How does a small helical protein grip a surface that mixes greasy patches with charged ones? At this site on RecX, a regulatory protein from an unclassified member of the Queuovirinae, aromatic rings and a leucine lie among arginines and an aspartate. A binder has to cover the nonpolar groups without stranding the charges. All structures and outcomes here are computed, with each effect inferred by comparing predicted interfaces, and nothing has been measured.

The target sequence is: MFKTSRDSILYFANQPAGYIAVRKFLKEDVQSALDKMERQGFIKKEYENLSEICYKATRHGKAEFITLQIKRRLALGWDVSKLEAELSLLSTDRIK

The starting minibinder, 86 residues long, is: MSELERLARRIIRKMKEAFKDYSEDDALALFMEFMELFKEEAGREEVSDEEFRELVRMFAEEFGIEDPDEFVEYAERMARMYGFLQ

Modelled complex:
Amino acid sequence: MFKTSRDSILYFANQPAGYIAVRKFLKEDVQSALDKMERQGFIKKEYENLSEICYKATRHGKAEFITLQIKRRLALGWDVSKLEAELSLLSTDRIK
Amino acid sequence: MSELERLARRIIRKMKEAFKDYSEDDALALFMEFMELFKEEAGREEVSDEEFRELVRMFAEEFGIEDPDEFVEYAERMARMYGFLQ
């Protein structure tokens, strides 16, 4: 019932295991989102087999994720200084 | 645990107020953000499986997910997939 969003893909792609797209359950709209995010340079395939495709966040994808975290934390009134420092270190010189 | 429960509910209520217009398609992402904030505020690197189950239910109910049982089942399945839950 609950669908996978771009934000969820980005969160899991930044985890050690990466975002795991299980082929048996992979819907076309999710595959399209993954393809788009890969074209944008936010994620890339780490491995692929008959059962699943694993995506990991790129440096650009990590920066995008931290930007989302900062946005959410600011809306909550949470301190963002640590995240801002982390984002600064990642550099955004890669534009897609 | 009761103090950790109060902390969790406080964070969830702040998130509900701040993110009133989030669609249910984003609910899992918001739950995972809640978990990150909770661990940071509680000084924890991990939560036990039972704590995770309590926290996801707390989130589903306090945040106001329309079908909390369905969300809990979905979130636990995803967590098992990623090794956050056994």
């Amino acid at each position: 019932m609950f669908k996978t969003s771009r934000d969820s893909i980005l969160y899991f792609a930044n985890q050690p295991a990466g975002y795991i797209a299980v082929r048996k359950f992979l819907k076309e709209d999710v595959q399209s989102a993954l393809d788009k995010m890969e074209r944008q340079g936010f994620i890339k395939k780490e491995y692929e087999n008959l059962s699943e495709i694993c995506y990991k966040a790129t440096r650009h994808g990590k920066a995008e994720f931290i930007t989302l975290q900062i946005k959410r934390r600011l809306a909550l009134g949470w301190d963002v200084s640590k995240l801002e420092a982390e984002l600064s270190l990642l550099s955004t010189d890669r534009i897609k | 645990m009761s103090e950790l429960e109060r902390l969790a509910r406080r964070i969830i209520r702040k998130m509900k107020e701040a993110f009133k217009d989030y669609s249910e398609d984003d609910a899992l992402a918001l739950f995972m953000e809640f978990m990150e904030l909770f661990k940071e505020e509680a000084g924890r690197e991990e939560v036990s499986d039972e704590e995770f189950r309590e926290l996801v239910r707390m989130f589903a109910e306090e945040f106001g997910i329309e079908d909390p049982d369905e969300f809990v089942e979905y979130a636990e399945r995803m967590a098992r997939m990623y090794g956050f839950l056994q």

At the start, the binder's first helix meets target L76 and W78, its second runs past target D7, Y11, F12 and R73, and its fourth touches target F2 and F12. Every swap is made in the binder, and each variant is built on and compared with the incumbent, the best design so far.

What does F71H do in the fourth helix? It is expected to reduce affinity. Binder F71 rests against target F2, and with histidine the complex has no reliable predicted arrangement. A smaller, more polar ring is probably a poorer partner for that phenylalanine.

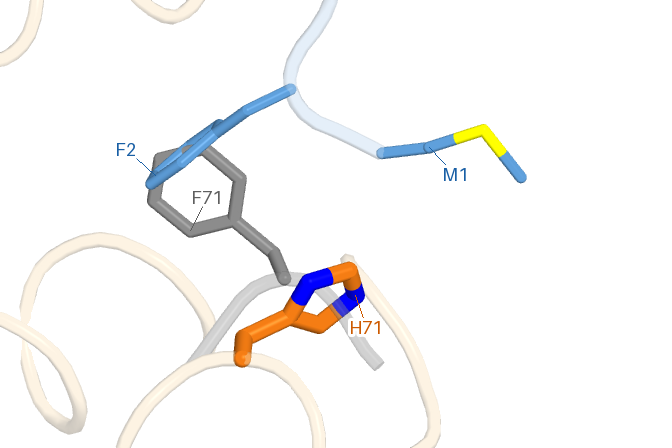
F71H beside target M1 and F2, with the old side chain gray, the new one orange and target residues blue. The close-ups each come from a single predicted structure, whose polar contacts are dashed; the text counts only contacts that most of the models share.

How does the neighboring swap E70R fare? Affinity is expected to stay about the same, so the incumbent remains. The glutamate lies against target M1 and F2, whereas arginine only grazes them. That the charge can be reversed suggests it matters little here.

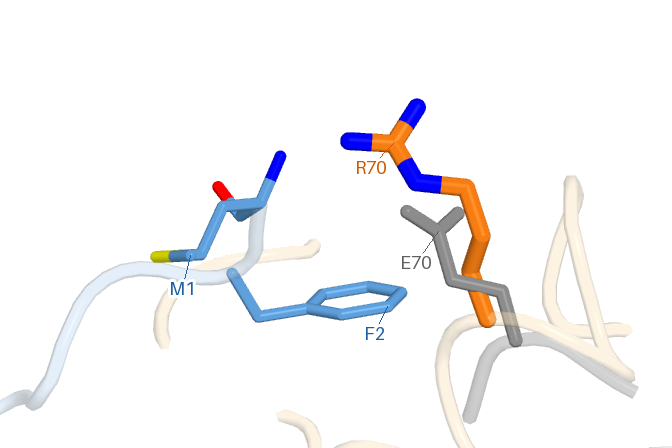
E70R with target M1 and F2.

What happens when I11V, A29E, E40K and E70W are combined? The set is expected to reduce affinity sharply. In the incumbent these positions contact target W78, D7, R73 and F2, respectively; the variant cannot be placed with confidence. Glutamate near target D7 and lysine near target R73 could both repel, though neither swap is tested alone.

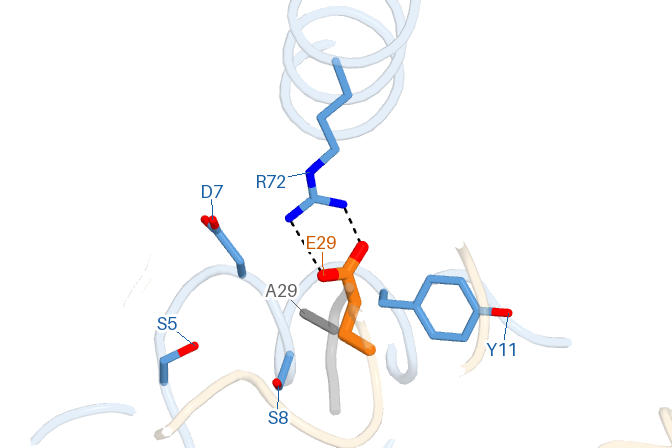
A29E among target S5, D7, S8, Y11 and R72.

What about M15Y in the first helix? This swap is expected to reduce affinity. Tyrosine leans on target L76 just as methionine does, and binder E33 even gains a salt bridge to target R72. The contacts do not explain the loss.

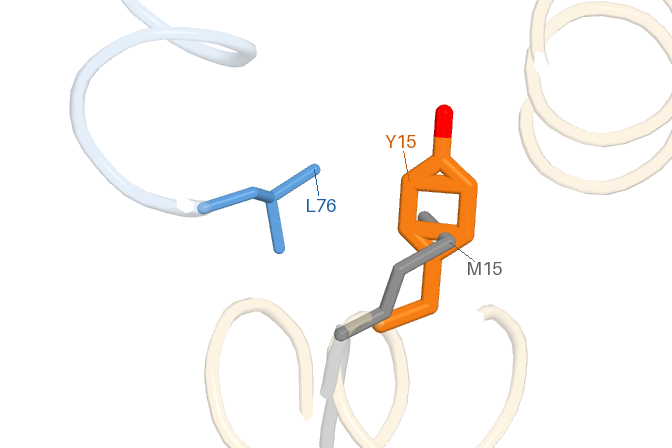
M15Y next to target L76.

How does the second helix respond to E33P? A large reduction in affinity is expected. Binder E33 forms a salt bridge with target R73, and the proline variant finds no dependable binding position. Proline removes the charge and lacks the backbone NH that a helix uses for hydrogen bonding, so either could be responsible.

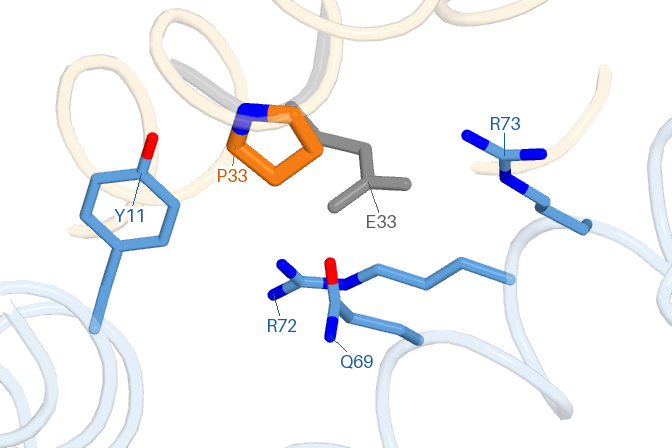
E33P with target Y11, Q69, R72 and R73.

What follows from K14F, E33I, E40D and Y82F together? They are expected to reduce affinity greatly, and the modelled complex becomes uncertain. Binder K14 lies on target W78, both glutamates pair with target R73, and binder Y82 hydrogen-bonds to the backbone of target I20. Removing one acid, shortening the other and deleting the tyrosine hydroxyl puts several polar links at risk at once.

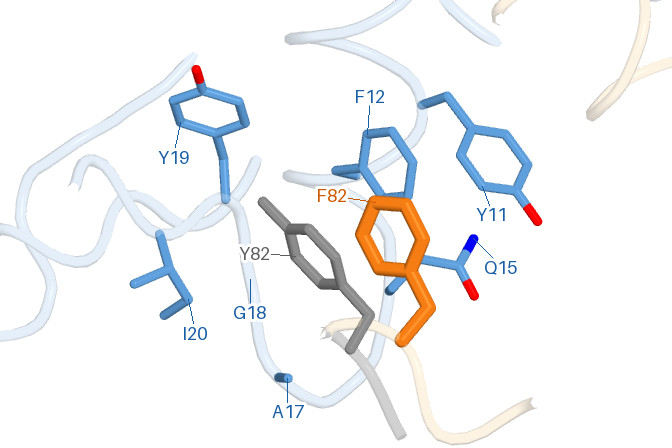
Y82F, with the variant laid onto the earlier design's pose, near target F12, A17 and I20.

What is the effect of L28N? It is expected to reduce affinity steeply. Binder L28 sits against target F12 from the second helix, and asparagine yields no trustworthy docking. The two side chains are of similar size, which points to a need for nonpolar surface here.

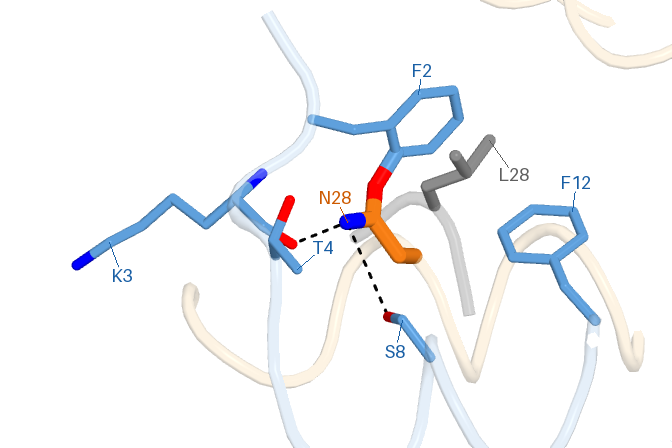
L28N with target F2, K3, T4, S8 and F12.

And E70N? No real change in affinity is expected, and the incumbent stays. Asparagine keeps the contact with target F2 and gives up the one with target M1. Acidic, basic and neutral polar side chains thus perform alike at this position.

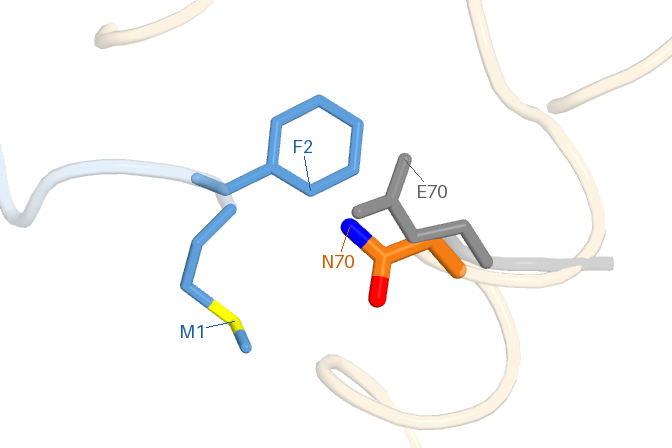
E70N beside target M1 and F2.

Where do Y22W, A29K, E40W and F84I lead? This variant is expected to reduce affinity, and its placement is unresolved. Tryptophans replace binder Y22, which hydrogen-bonds to target R72, and E40, which pairs with target R73. The other swaps alter contacts with target D7 and Q15. Losing arginine partners is a plausible cause, but the effects cannot be separated.

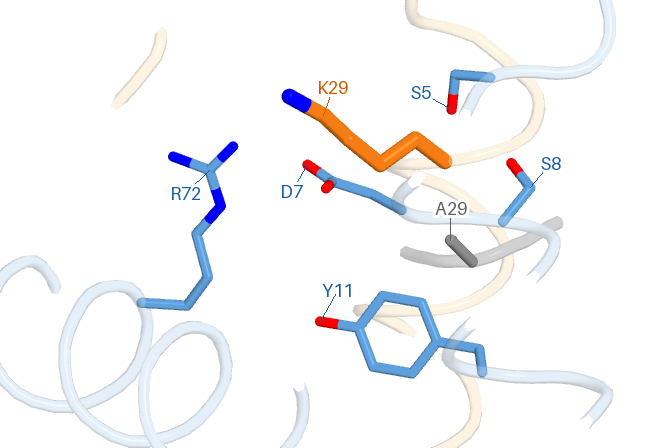
A29K among target S5, D7, S8, Y11 and R72.

What does A29S do by itself? It is expected to enhance affinity, and the variant becomes the incumbent. Serine preserves alanine's contact with target D7 and adds a hydrogen bond to target R72, while binder L30 now settles against that arginine too. A hydroxyl seems to supply a polar partner with little extra bulk.

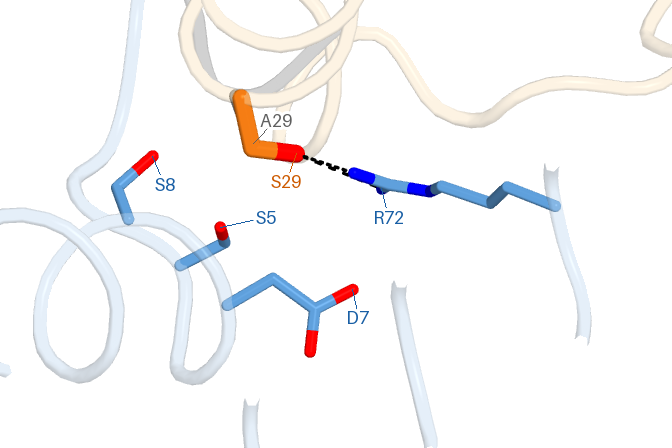
A29S with target S5, D7, S8 and R72.

With S29 in place, how do L28E, E33D, E40L and E41S perform? Together they are expected to reduce affinity severely, with no convincing model of the complex. They put a charge where leucine meets target F12, shorten or remove the acids facing target R73, and trim a residue that contacts target W78. The first echoes L28N, although any could contribute.

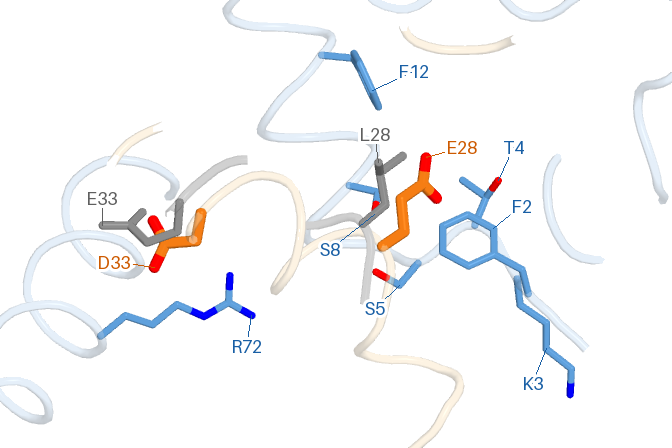
L28E and E33D with target residues including S8, F12 and R72.

What comes of Y74I in the fourth helix? Affinity is expected to be reduced. Isoleucine still touches target F2, but other contacts shift: binder A18 leaves target L76 while gaining A75, and binder E36 hydrogen-bonds to target Q69. A flat ring may suit target F2 better than a branched chain, though the contacts alone do not settle this.

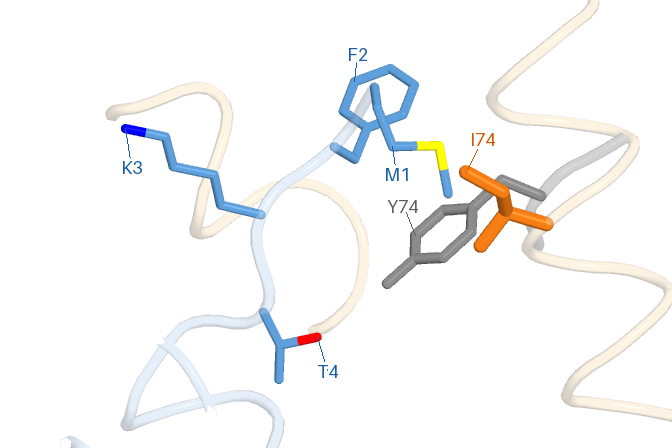
Y74I with target M1, F2, K3 and T4.

How about D26V, L30R, L37F and D67H? A major reduction in affinity is expected, and the binder's position is left in doubt. Valine removes a like charge near target D7, but arginine brings one toward target R72. Phenylalanine adds bulk by target R73 and W78, while binder D67 only brushes target F2 to begin with. Repulsion or crowding might outweigh any relief.

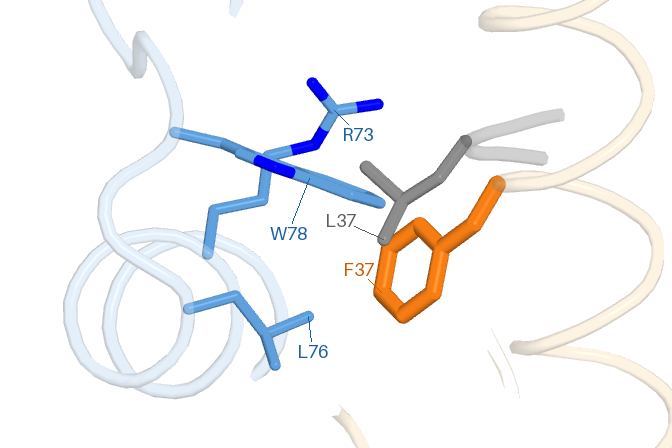
L37F near target R73, L76 and W78.

What results from K14L, F19L, L30D and Y82F? The combination is expected to reduce affinity. Binder L14 stays on target W78, and D30 makes a salt bridge to target R72. However, binder F19 spans target R72, A75 and L76, whereas leucine hardly reaches L76. Binder F82 keeps target F12 and I20 but loses the tyrosine's backbone hydrogen bonds to target G18 and I20. The new ion pair apparently cannot compensate.

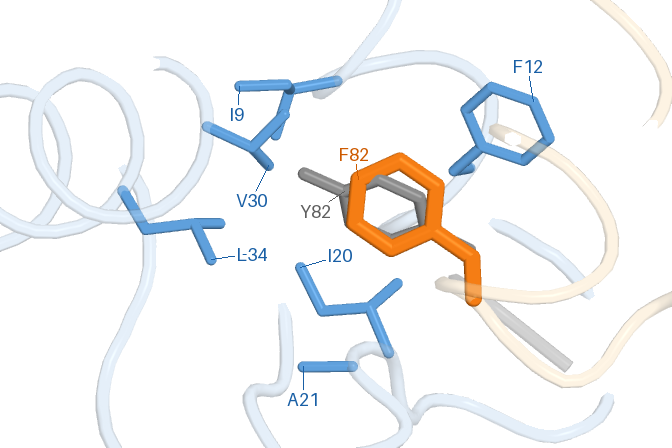
Y82F, with the old binder laid onto the new pose, near target I9, F12, I20, A21, V30 and L34.

How do F19S, E33D, E36A and Y82H compare with the incumbent? They are expected to reduce affinity. Serine at binder position 19 has no lasting target contact, D33 pairs with target R72 instead of R73, and position 36 is marginal before and after. Binder H82 retains the hydrogen bond to target G18 but not that to I20. Losing the F19 ring is again a suspect, though not an isolated one.

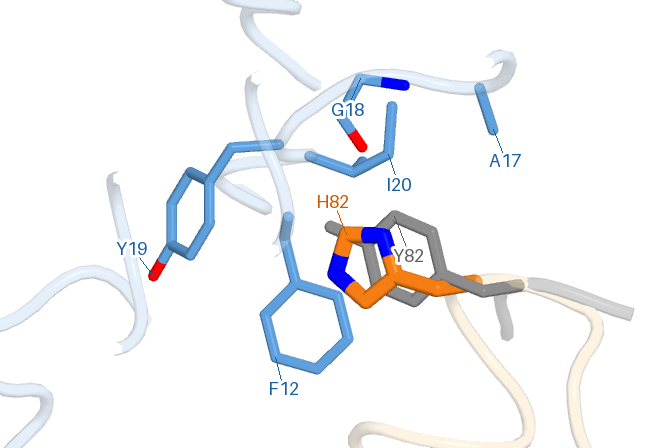
Y82H with target F12, A17, G18, Y19 and I20.

What is the outcome of E33Y, F71Y, Y82F and F84Q? They are expected to reduce affinity heavily, and no clear binding mode emerges. The swaps remove an acid facing target R73, add a hydroxyl by target F2, delete one by the backbone of target G18 and I20, and replace a ring touching target Y11 and Q15. No single swap can be blamed.

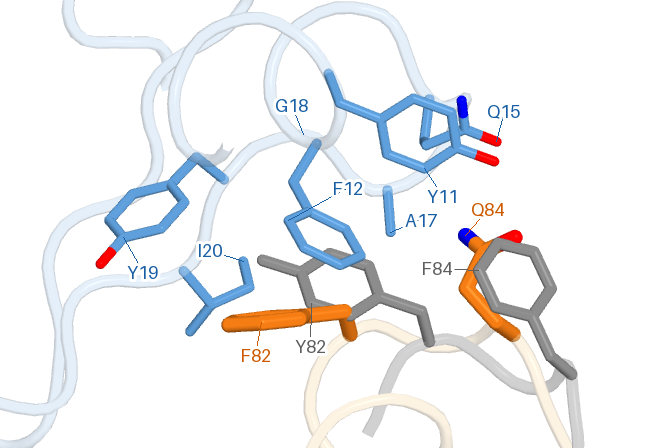
Y82F and F84Q, with the variant laid onto the earlier design's pose, near target Y11, F12, Q15 and I20.

What do R9L, L37I, E41K and Y82N produce? This set is expected to enhance affinity, and all four swaps pass into the new incumbent. Binder position 9 makes no steady target contact either way. Binder I37 and K41 stay on target W78, though the former lets go of target R73 and the latter loses glutamate's hydrogen bond to W78. Binder N82 still meets target F12 and hydrogen-bonds to the backbone of target I20. Elsewhere, binder L28 and S29 gain target S8 and binder M32 gains target F12, while binder I11 leaves target W78. The second helix may sit more snugly, but the credit belongs to the group.

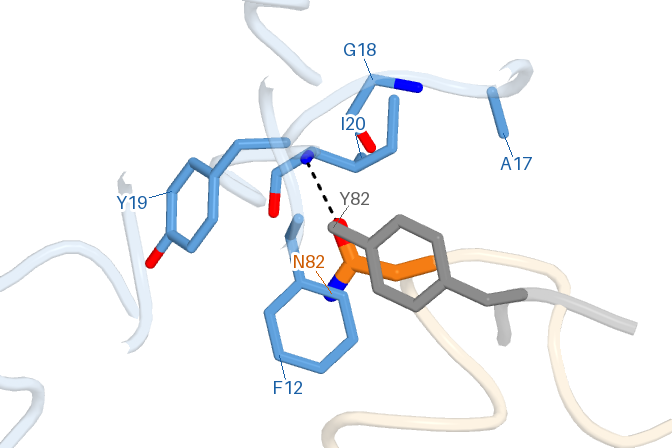
Y82N with target F12, A17, G18, Y19 and I20.

What does F84V do in the binder's tail? It is expected to enhance affinity, so valine is carried forward. Phenylalanine touches target Y11, F12 and Q15, and valine only F12. Binder N82 gains contact with target Y19, while binder D25 loses a backbone hydrogen bond to target S5. Less bulk may let the neighboring residues settle, although the contacts give no clear explanation.

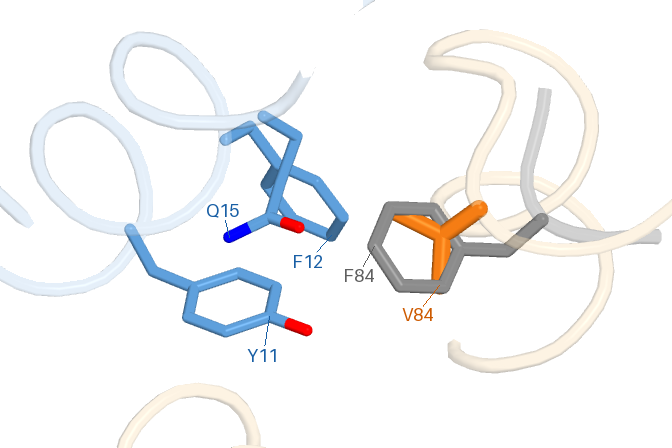
F84V beside target Y11, F12 and Q15.

How do L30E, E36M, E70G and A79W turn out? They are expected to reduce affinity by a wide margin, so the incumbent stands. Binder E30 gains a salt bridge to target R72, and M36 trades a hydrogen bond to target Y11 for packing against target Y11, F65 and Q69. Binder G70 scarcely meets target F2. Tryptophan reaches target Y11 and F12, where alanine only skims F12, and binder L28 loses its hold on F12. The large ring may displace that leucine, which would show how new contacts can cost a more useful one.

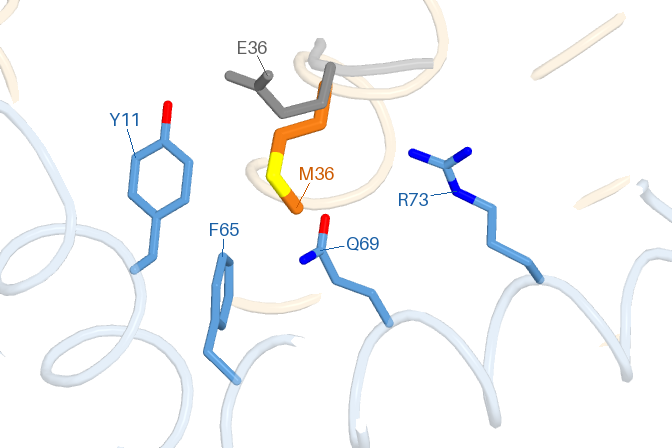
E36M with target Y11, F65, Q69 and R73.

The best design overall carries R9L, A29S, L37I, E41K, Y82N and F84V. Its interface is predicted with confidence, and it is expected to have much higher affinity than the starting design.

Its sequence is: MSELERLALRIIRKMKEAFKDYSEDDALSLFMEFMEIFKEKAGREEVSDEEFRELVRMFAEEFGIEDPDEFVEYAERMARMNGVLQ

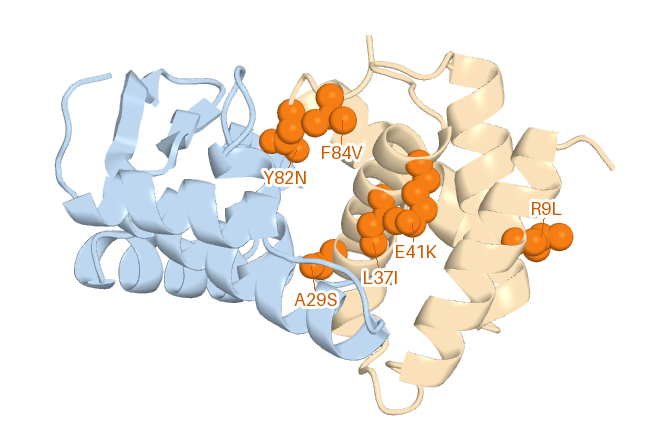
The final complex, with the target pale blue, the binder pale orange and side chains that differ from the start as orange spheres.

What, then, does this target want? The predictions favor nonpolar cover for its exposed rings: leucine at binder position 28 and a compact valine at 84 against target F12, and aromatics at binder positions 71 and 74 against target F2. Around target L76 they favor binder M15 over tyrosine and, on evidence from combined swaps only, the ring of binder F19. Target W78 is covered by binder K14, I37 and K41.

For the polar groups, the predictions favor a small serine at binder position 29, hydrogen-bonded to target R72. The best design also keeps glutamates at binder positions 33 and 40 for target R73, and uses asparagine at 82 to bond with the backbone of target I20, though none of these side-chain contacts is cleanly isolated. Binder position 70 accepts varied polar residues.

The predictions argue against polar side chains at binder positions 28 and 71 and against proline at 33. More tentatively, they disfavor long charged residues at 29, extra bulk at 79, and giving up binder L30 for a charge, even one that pairs with target R72.